Nanobody design against an actinomycete phasin family protein

The target is a phasin family protein from Actinomycetes, possibly a single domain of it: MADAKTTAQNVTADLEATAGRIRELNEKLITAAKQNGNVSLDVYEKTLTDMLSFSQQAADSTQNEVISAITKAHSDYITSITKVFTGAARDALK

The starting nanobody, numbered sequentially rather than by an antibody scheme, is: EVQLVESGGGLVQPGGSLRLSCVGSGRFAYDYPTGWYRQAPGQEPEFLARITLFGNTDYADSVKGRFTISRDLAKSTVYLQMDYLKPEDTAVYYCNAYRSYTGEEAWGQGTQVTVSS

This is the structural model for those sequences.
């Protein structure tokens, strides 16, 4: 005669435990997604840094100070824009 | 293989300031996001600050407003400016270079900072 009440309590406890496990899994998935986004931004920044460094090395190899200076000015402009972009992107991943 | 060396630690009175420097092999400041950590005896290491390859910064709440991470790319040097120092800031301070997509990580040997009357 007490089995119906005990069964309902057991089902309720099982549902709450399942909800807790699902919530924990969702938090882990969100954290992993944020981590992947930050790793992707790190790769983007490194790739662009290498491209700008290669461009400057190529410009410097001409031994022409005007070419080197124009290349640096262009690279500084790109760097400034990229800093704003990746900063905003990292903030959005917080 | 990146080798990092911290300097600028020492004894300072409460309320004082210190600037730590991290110098690395090659052009590490162009290649690695860099951060500062500290560890007091008997405690776990604590994150303080980080700077990305393009200069965006992040700080632990415990030091925000007092510590400033910066860098000089021409000298391939990363700095930690520490103002309004407290006895609780006493620790060994470490520079860290970390490249998340390869897992490459380097630590310096640490520099002692002691804040005492």

All structures here are computed, and every effect on binding comes from a calculated interface score, not an experiment.

Round 1 tests Phe54→Lys in the nanobody's CDR2, where the phenylalanine rests against target residues Glu45, Leu48, Thr79, Thr82 and Lys83. Predicted binding is greatly reduced, and the starting design remains the parent sequence. The variant cannot be placed reliably on the target, probably because a charged side chain is costly to bury in this partly hydrophobic patch.

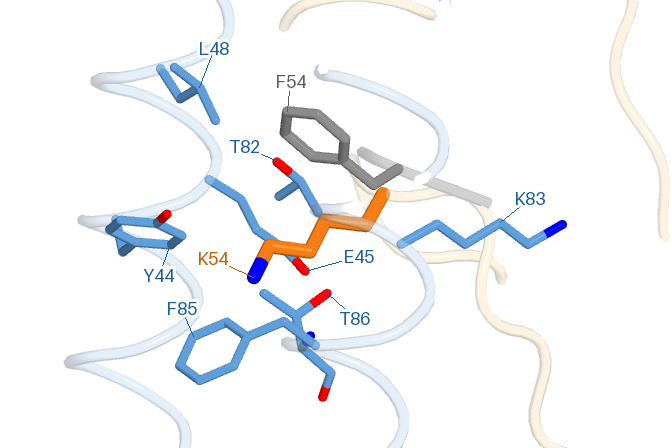
Phe54→Lys overlaid on the parent pose near Glu45, Leu48 and Lys83, with the old side chain gray, the new one orange and target residues blue. Dashes in these pictures mark polar contacts in a single prediction; the description keeps to bonds found in a majority of the models.

Round 2 combines Asp31→Thr + Gly55→Lys. Asp31, in CDR1, forms a salt bridge with target Lys46 but lies near the like-charged Asp50, while Gly55 grazes target Lys83. Predicted affinity falls sharply, and the pair is dropped. No dependable binding mode emerges. A lysine beside target Lys83 may be repelled, though the two mutations cannot be separated.

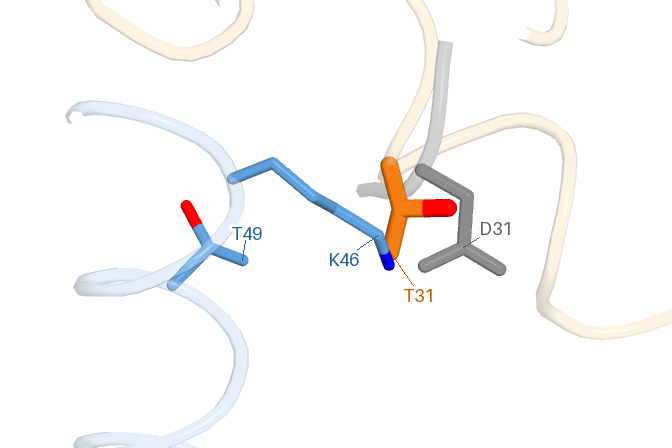
Asp31→Thr overlaid on the parent pose beside target Lys46 and Thr49.

Round 3 tries Phe54→Leu, replacing the ring that lies between the target's Glu45 and Lys83. Predicted binding is improved, and this variant becomes the parent sequence. Leucine keeps all the packing except that with target Thr79, and target Glu45 now hydrogen-bonds to the binder's Thr52 and the backbone of residues 53 and 54. A smaller hydrophobic side chain seems to let the loop settle closer.

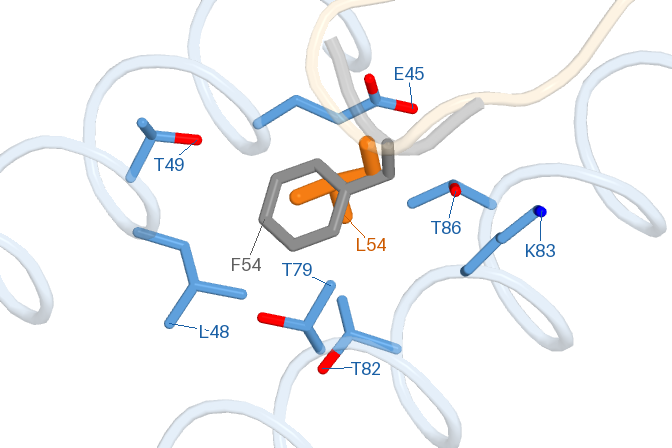
Phe54→Leu among target Glu45, Leu48, Thr82 and Lys83.

In round 4 the mutation is Leu53→Val, at a CDR2 residue that packs against target Glu45 and Lys46. The variant is inferior by the score and is set aside. Valine retains the Glu45 contacts but touches target Thr49 instead of Lys46, against which the binder's Asp31 now packs. Leucine's longer shape probably fits better here.

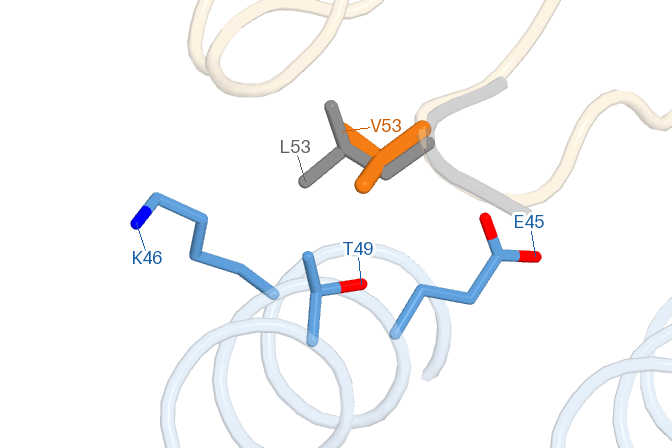
Leu53→Val with target Glu45, Lys46 and Thr49.

Round 5 pairs Leu54→Tyr + Ser100→Asp. Leu54 sits among target Glu45, Leu48, Thr82 and Lys83, and Ser100, in CDR3, hydrogen-bonds to target Asp42. Predicted affinity decreases steeply, so the parent sequence stays. The modelled complex is too uncertain to interpret. Tyrosine may crowd its site, and aspartate would face another negative charge.

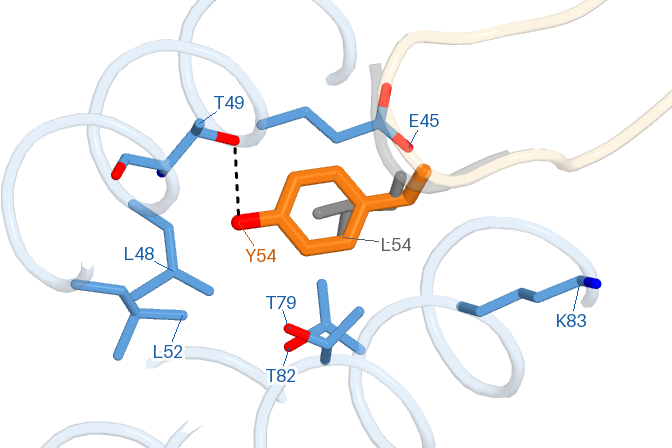
Leu54→Tyr near target Glu45, Leu48, Thr79 and Lys83.

Round 6 makes Asn56→Thr + Asp58→Glu in CDR2. Asn56 hydrogen-bonds to target Thr86 and the backbone of Lys83, and Asp58 forms a salt bridge with target Lys94. The pair is expected to reduce affinity greatly and is not kept. Thr56 only skims target Lys83 and Gly87, and Glu58 finds no lasting partner. These polar contacts appear to depend on side-chain length and geometry, not just chemical type.

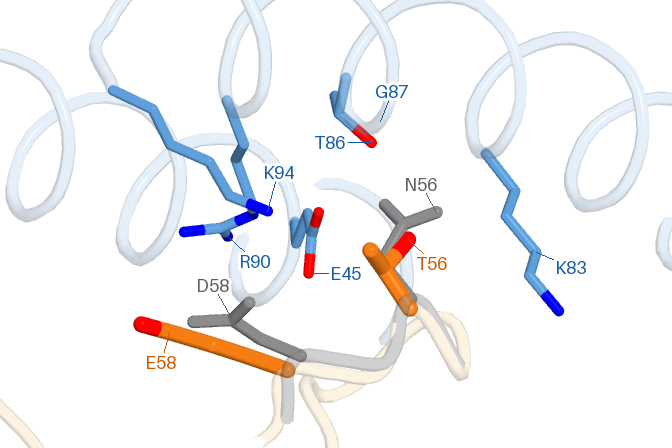
Asn56→Thr + Asp58→Glu with target Lys83, Thr86, Gly87 and Lys94.

Round 7 introduces Leu53→Met + Tyr101→Leu. Leu53 contacts target Glu45 and Lys46, while Tyr101, in CDR3, covers target Asp42, Val43 and Lys46. The variant is far inferior by the score and is discarded. Met53 keeps the old contacts and adds target Asp42, and the backbone of binder Tyr30 hydrogen-bonds to target Thr49. Leu101, however, reaches only Val43, making the missing ring the likelier cause.

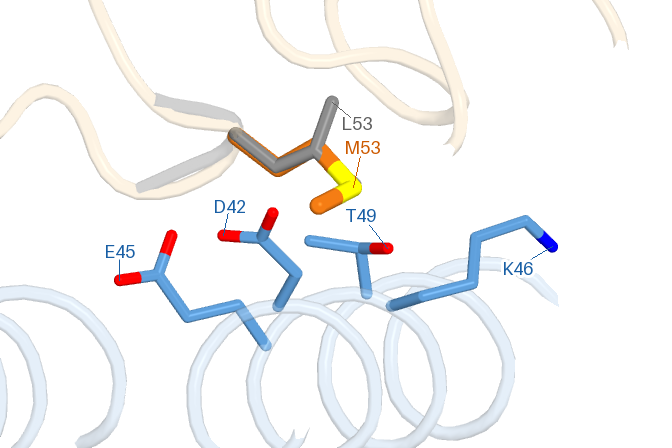
Leu53→Met beside target Asp42, Glu45 and Lys46.

Round 8 brings Leu53→Ile + Ser100→Thr, changing the leucine on target Glu45 and Lys46 and the serine bonded to target Asp42. Predicted affinity falls, and neither is retained. Thr100 preserves the hydrogen bond, while Ile53 keeps its backbone bond but shifts its packing from Glu45 to target Thr49. As with valine, branching near the backbone may fit poorly at 53, though Thr100 could contribute.

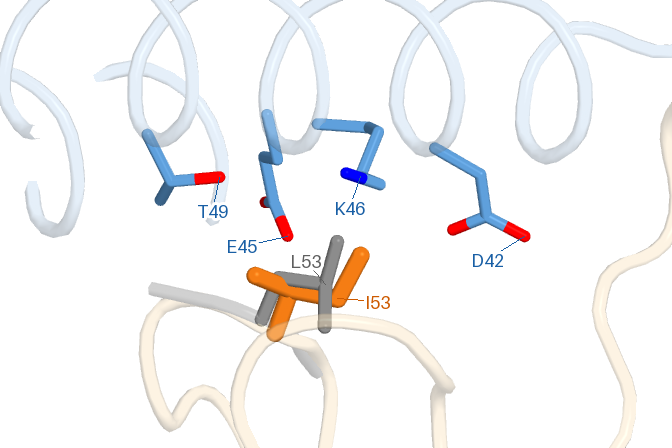
Leu53→Ile with target Glu45, Lys46 and Thr49.

Round 9 tests Asp31→Tyr + Asp58→Gln, replacing the salt-bridge partners of target Lys46 and Lys94, respectively. Predicted binding is much reduced, and the parent sequence stands. Tyr31 makes no stable contact, and Gln58 merely brushes target Asn38 and Arg90. Binder Arg50 gains a salt bridge to target Asp42 but also approaches the like-charged Arg90, an exchange that apparently cannot offset the lost ion pairs.

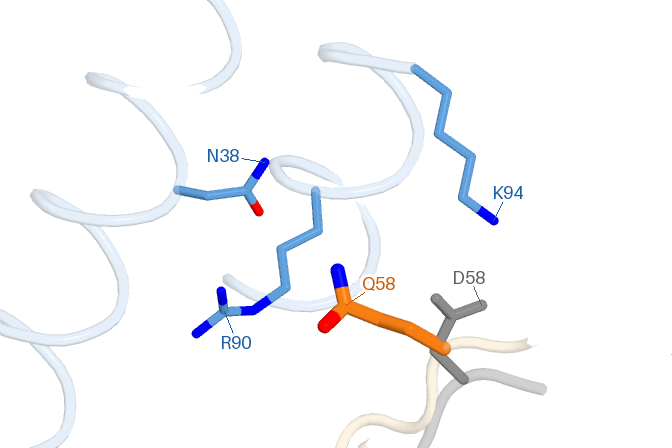
Asp58→Gln with target Asn38, Arg90 and Lys94.

Round 10 takes Tyr101→Leu alone, removing the ring from target Asp42, Val43 and Lys46. Predicted affinity drops sharply, and tyrosine stays. Leucine again touches only Val43, and binder residues 52 to 54 lose their hydrogen bonds to target Glu45. A broad ring in CDR3 thus seems to help seat CDR2 as well, and its loss could account for round 7.

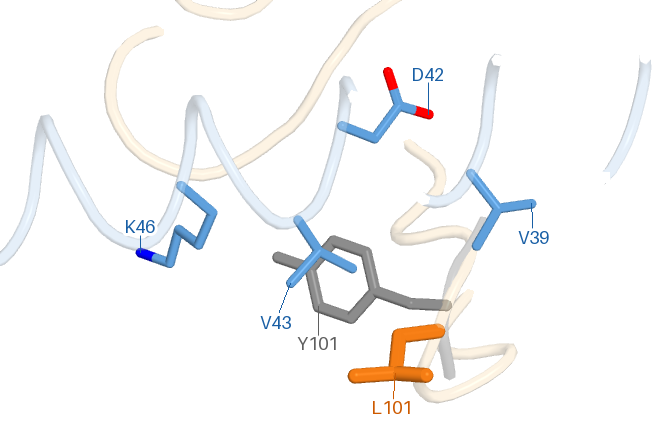
Tyr101→Leu facing target Asp42, Val43 and Lys46.

Round 11 joins Thr52→Ile + Tyr101→Leu. Thr52, in CDR2, hydrogen-bonds to target Glu45 and lies against Arg90, and Tyr101 spans target Asp42, Val43 and Lys46. Predicted binding is greatly reduced, and both are rejected. No credible pose results. Since Leu101 is already damaging by itself, little can be inferred about Ile52.

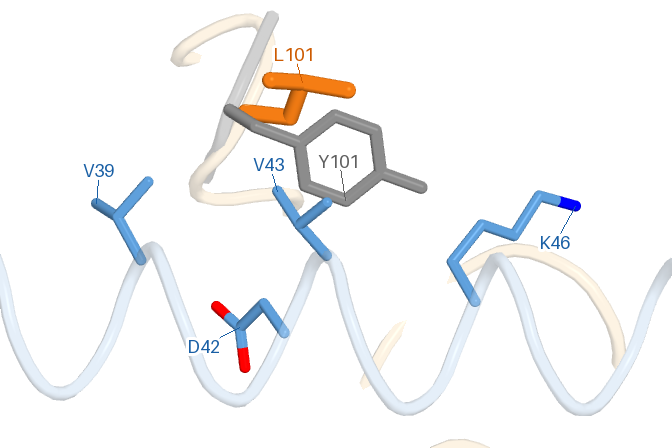
Tyr101→Leu with target Val39, Asp42, Val43 and Lys46.

Round 12 combines Tyr30→His + Tyr101→Trp. Tyr30, in CDR1, only grazes target Thr49, whereas Tyr101 lies across target Asp42, Val43 and Lys46. Predicted affinity rises, and both mutations enter the parent sequence. Trp101 covers the same residues, His30 has no persistent contact, and binder Leu53 stops packing on target Glu45. The larger ring plausibly covers Val43 and the hydrocarbon stem of Lys46 more fully, but its effect is not isolated from that of His30.

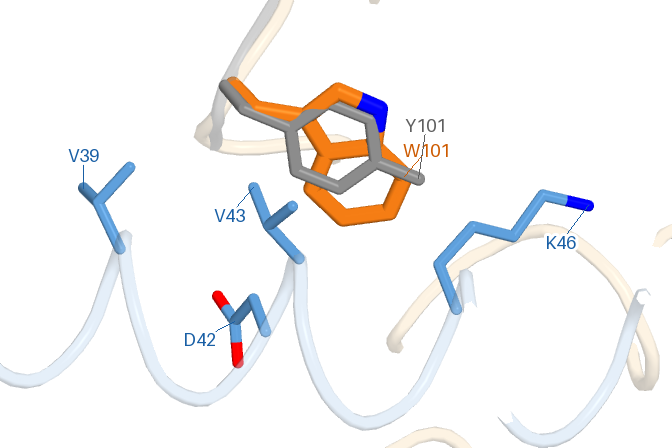
Tyr101→Trp facing target Asp42, Val43 and Lys46.

Round 13 tries Thr52→Tyr + Leu54→Ile. Thr52 contacts target Glu45 and Arg90, and Leu54 packs against target Glu45, Leu48, Thr82 and Lys83. The variant is superior by the score and becomes the parent sequence. Tyr52 stays on Arg90, Ile54 trades Leu48 for target Thr79, and binder Asn56 now packs on Lys83. Hydrogen bonds from binder residues 52 and 53 to Glu45 disappear, as does one from Asn56 to the backbone of target Gly87. Binder Arg99 also no longer sits near the like-charged target Lys46. Better packing and less repulsion may outweigh the lost bonds, but neither mutation can be credited alone.

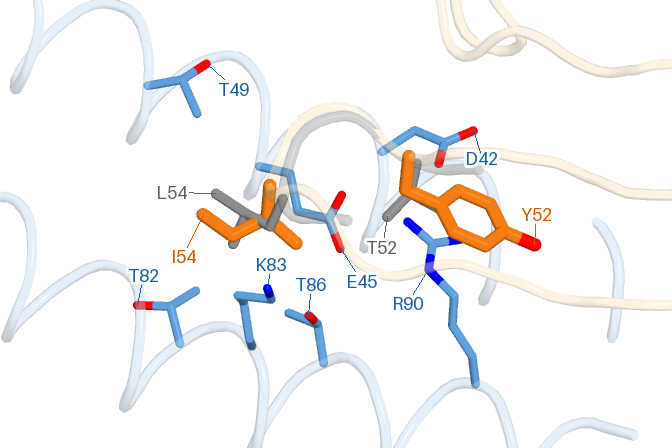
Thr52→Tyr + Leu54→Ile with target Glu45, Thr82, Lys83 and Arg90.

Round 14 makes Tyr52→Asp + Ile54→Arg. Tyr52 leans on target Arg90, and Ile54 nestles among target Glu45, Thr79, Thr82 and Lys83. Predicted affinity decreases greatly, and the pair is abandoned. The variant has no well-defined placement. Although each new charge has an opposite charge nearby, these sites seem to prefer uncharged packing, consistent with lysine at 54 in round 1.

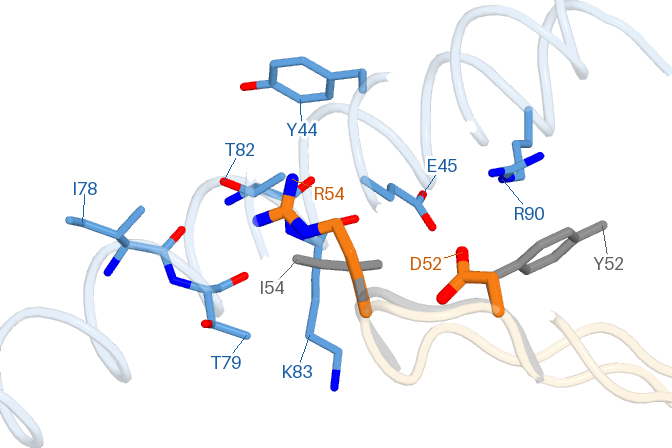
Tyr52→Asp + Ile54→Arg overlaid on the parent pose near target Glu45, Lys83 and Arg90.

Round 15 tests Ile54→Leu + Trp101→Tyr, restoring earlier residues at the target's Glu45/Lys83 site and its Asp42/Val43/Lys46 patch, respectively. Predicted binding is reduced, so the parent sequence holds. Tyr101 keeps the same partners. Leu54 swaps target Thr79 for Leu48 and lacks the backbone bond to Glu45, while binder Arg99 is again close to target Lys46. At least one of Ile54 and Trp101 therefore appears to help.

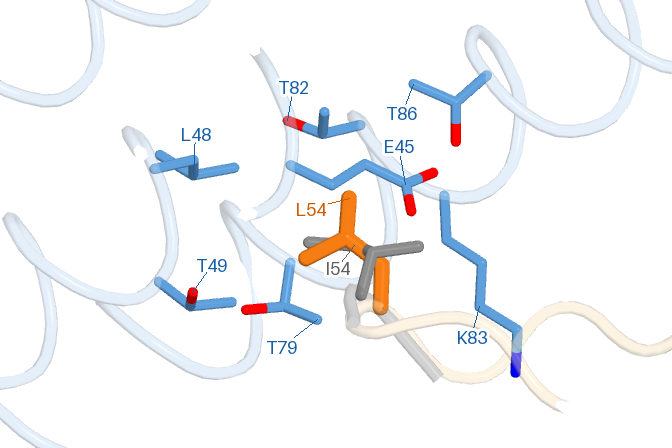
Ile54→Leu among target Glu45, Leu48, Thr82 and Lys83.

Round 16 examines Leu53→His, where the leucine now packs only on target Lys46. The mutation is expected to reduce affinity and is not adopted. Histidine touches both Lys46 and target Glu45, so the contacts do not explain the decline. A polar ring may simply fit less well than leucine.

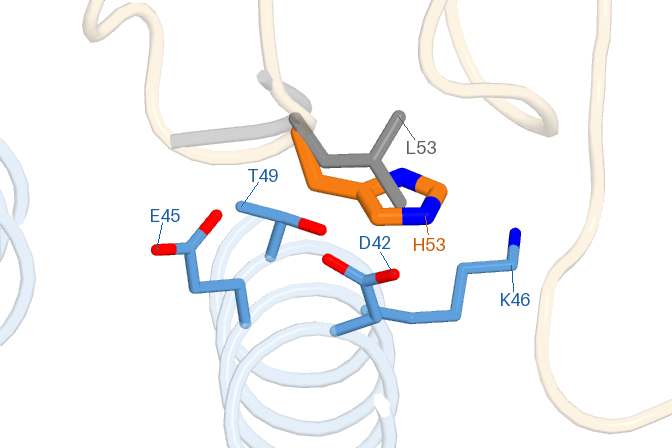
Leu53→His beside target Glu45 and Lys46.

Round 17 turns to Asp31→Gln, at the aspartate paired with target Lys46 and close to target Asp50. Predicted binding is essentially unchanged, and Asp31 is retained. Glutamine hydrogen-bonds to Lys46, so losing the salt bridge may be balanced by relief from Asp50 repulsion.

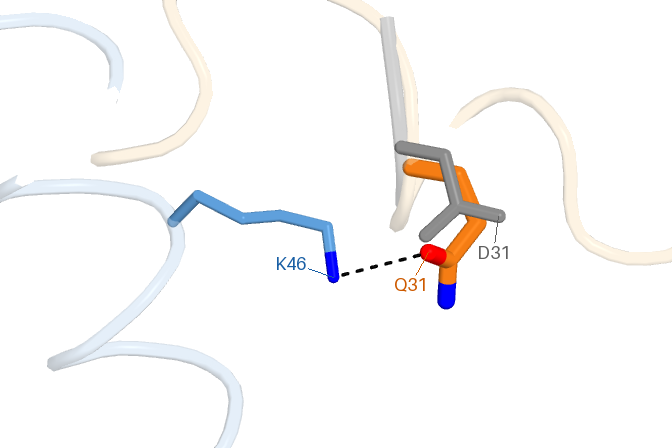
Asp31→Gln with target Lys46.

Round 18 tries Ile54→Tyr, replacing the side chain set against target Glu45, Thr79, Thr82 and Lys83. Predicted affinity falls steeply, and isoleucine stays. As in round 5, no trustworthy pose is found. Because phenylalanine was accommodated in the starting design, the added hydroxyl may be too bulky or polar for the site.

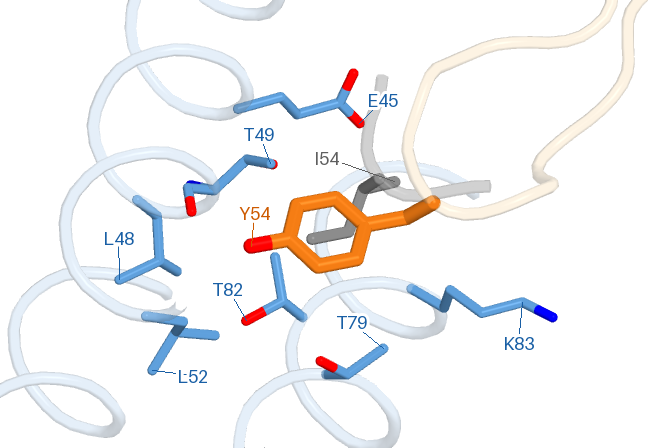
Ile54→Tyr near target Glu45, Leu48, Thr79 and Lys83.

Round 19 pairs Tyr52→Phe + Ile54→Val, trimming the residues that rest on target Arg90 and on target Glu45, Thr79, Thr82 and Lys83. Predicted binding is about the same, and the parent sequence is kept. Phe52 still packs on Arg90, suggesting the hydroxyl is dispensable. Val54 retains only its packing with Glu45 and Lys83, and binder Arg99 nears target Lys46, at no evident net cost.

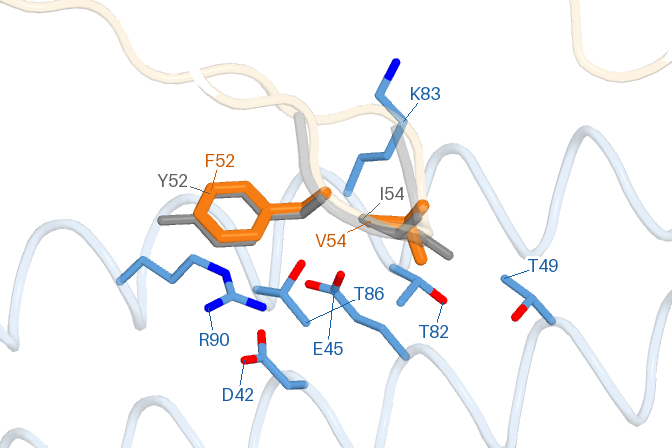
Tyr52→Phe + Ile54→Val with target Glu45, Lys83 and Arg90.

The best design comes from round 13 and carries Tyr30→His + Thr52→Tyr + Phe54→Ile + Tyr101→Trp. Its interface is modelled with confidence, and its predicted binding is greatly improved over the start.

Its sequence is: EVQLVESGGGLVQPGGSLRLSCVGSGRFAHDYPTGWYRQAPGQEPEFLARIYLIGNTDYADSVKGRFTISRDLAKSTVYLQMDYLKPEDTAVYYCNAYRSWTGEEAWGQGTQVTVSS

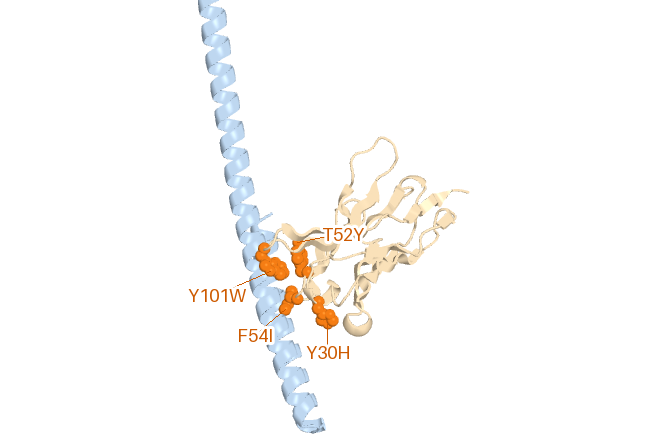
The whole final complex, with the target pale blue, the binder pale orange and side chains that differ from the start as orange spheres.

On this largely helical target surface, the predictions favor hydrophobic side chains that lie against the stems of charged residues. Binder position 54 suits a compact aliphatic residue, such as isoleucine or leucine, between target Glu45 and Lys83. Position 101 needs a broad aromatic ring over target Asp42, Val43 and Lys46, with tryptophan in the best design. Leucine is preferred at 53, against target Lys46, and an aromatic ring at 52 sits well on target Arg90.

Around this core, the predictions favor keeping the binder's polar contacts: Asn56 with target Lys83 and Thr86, Asp58 with target Lys94, Ser100 with target Asp42, and aspartate or glutamine at 31 with target Lys46. The evidence for 56, 58 and 100 comes only from paired mutations. The clearest things to avoid are a positive charge or tyrosine at 54, leucine in place of the ring at 101, and valine or histidine at 53.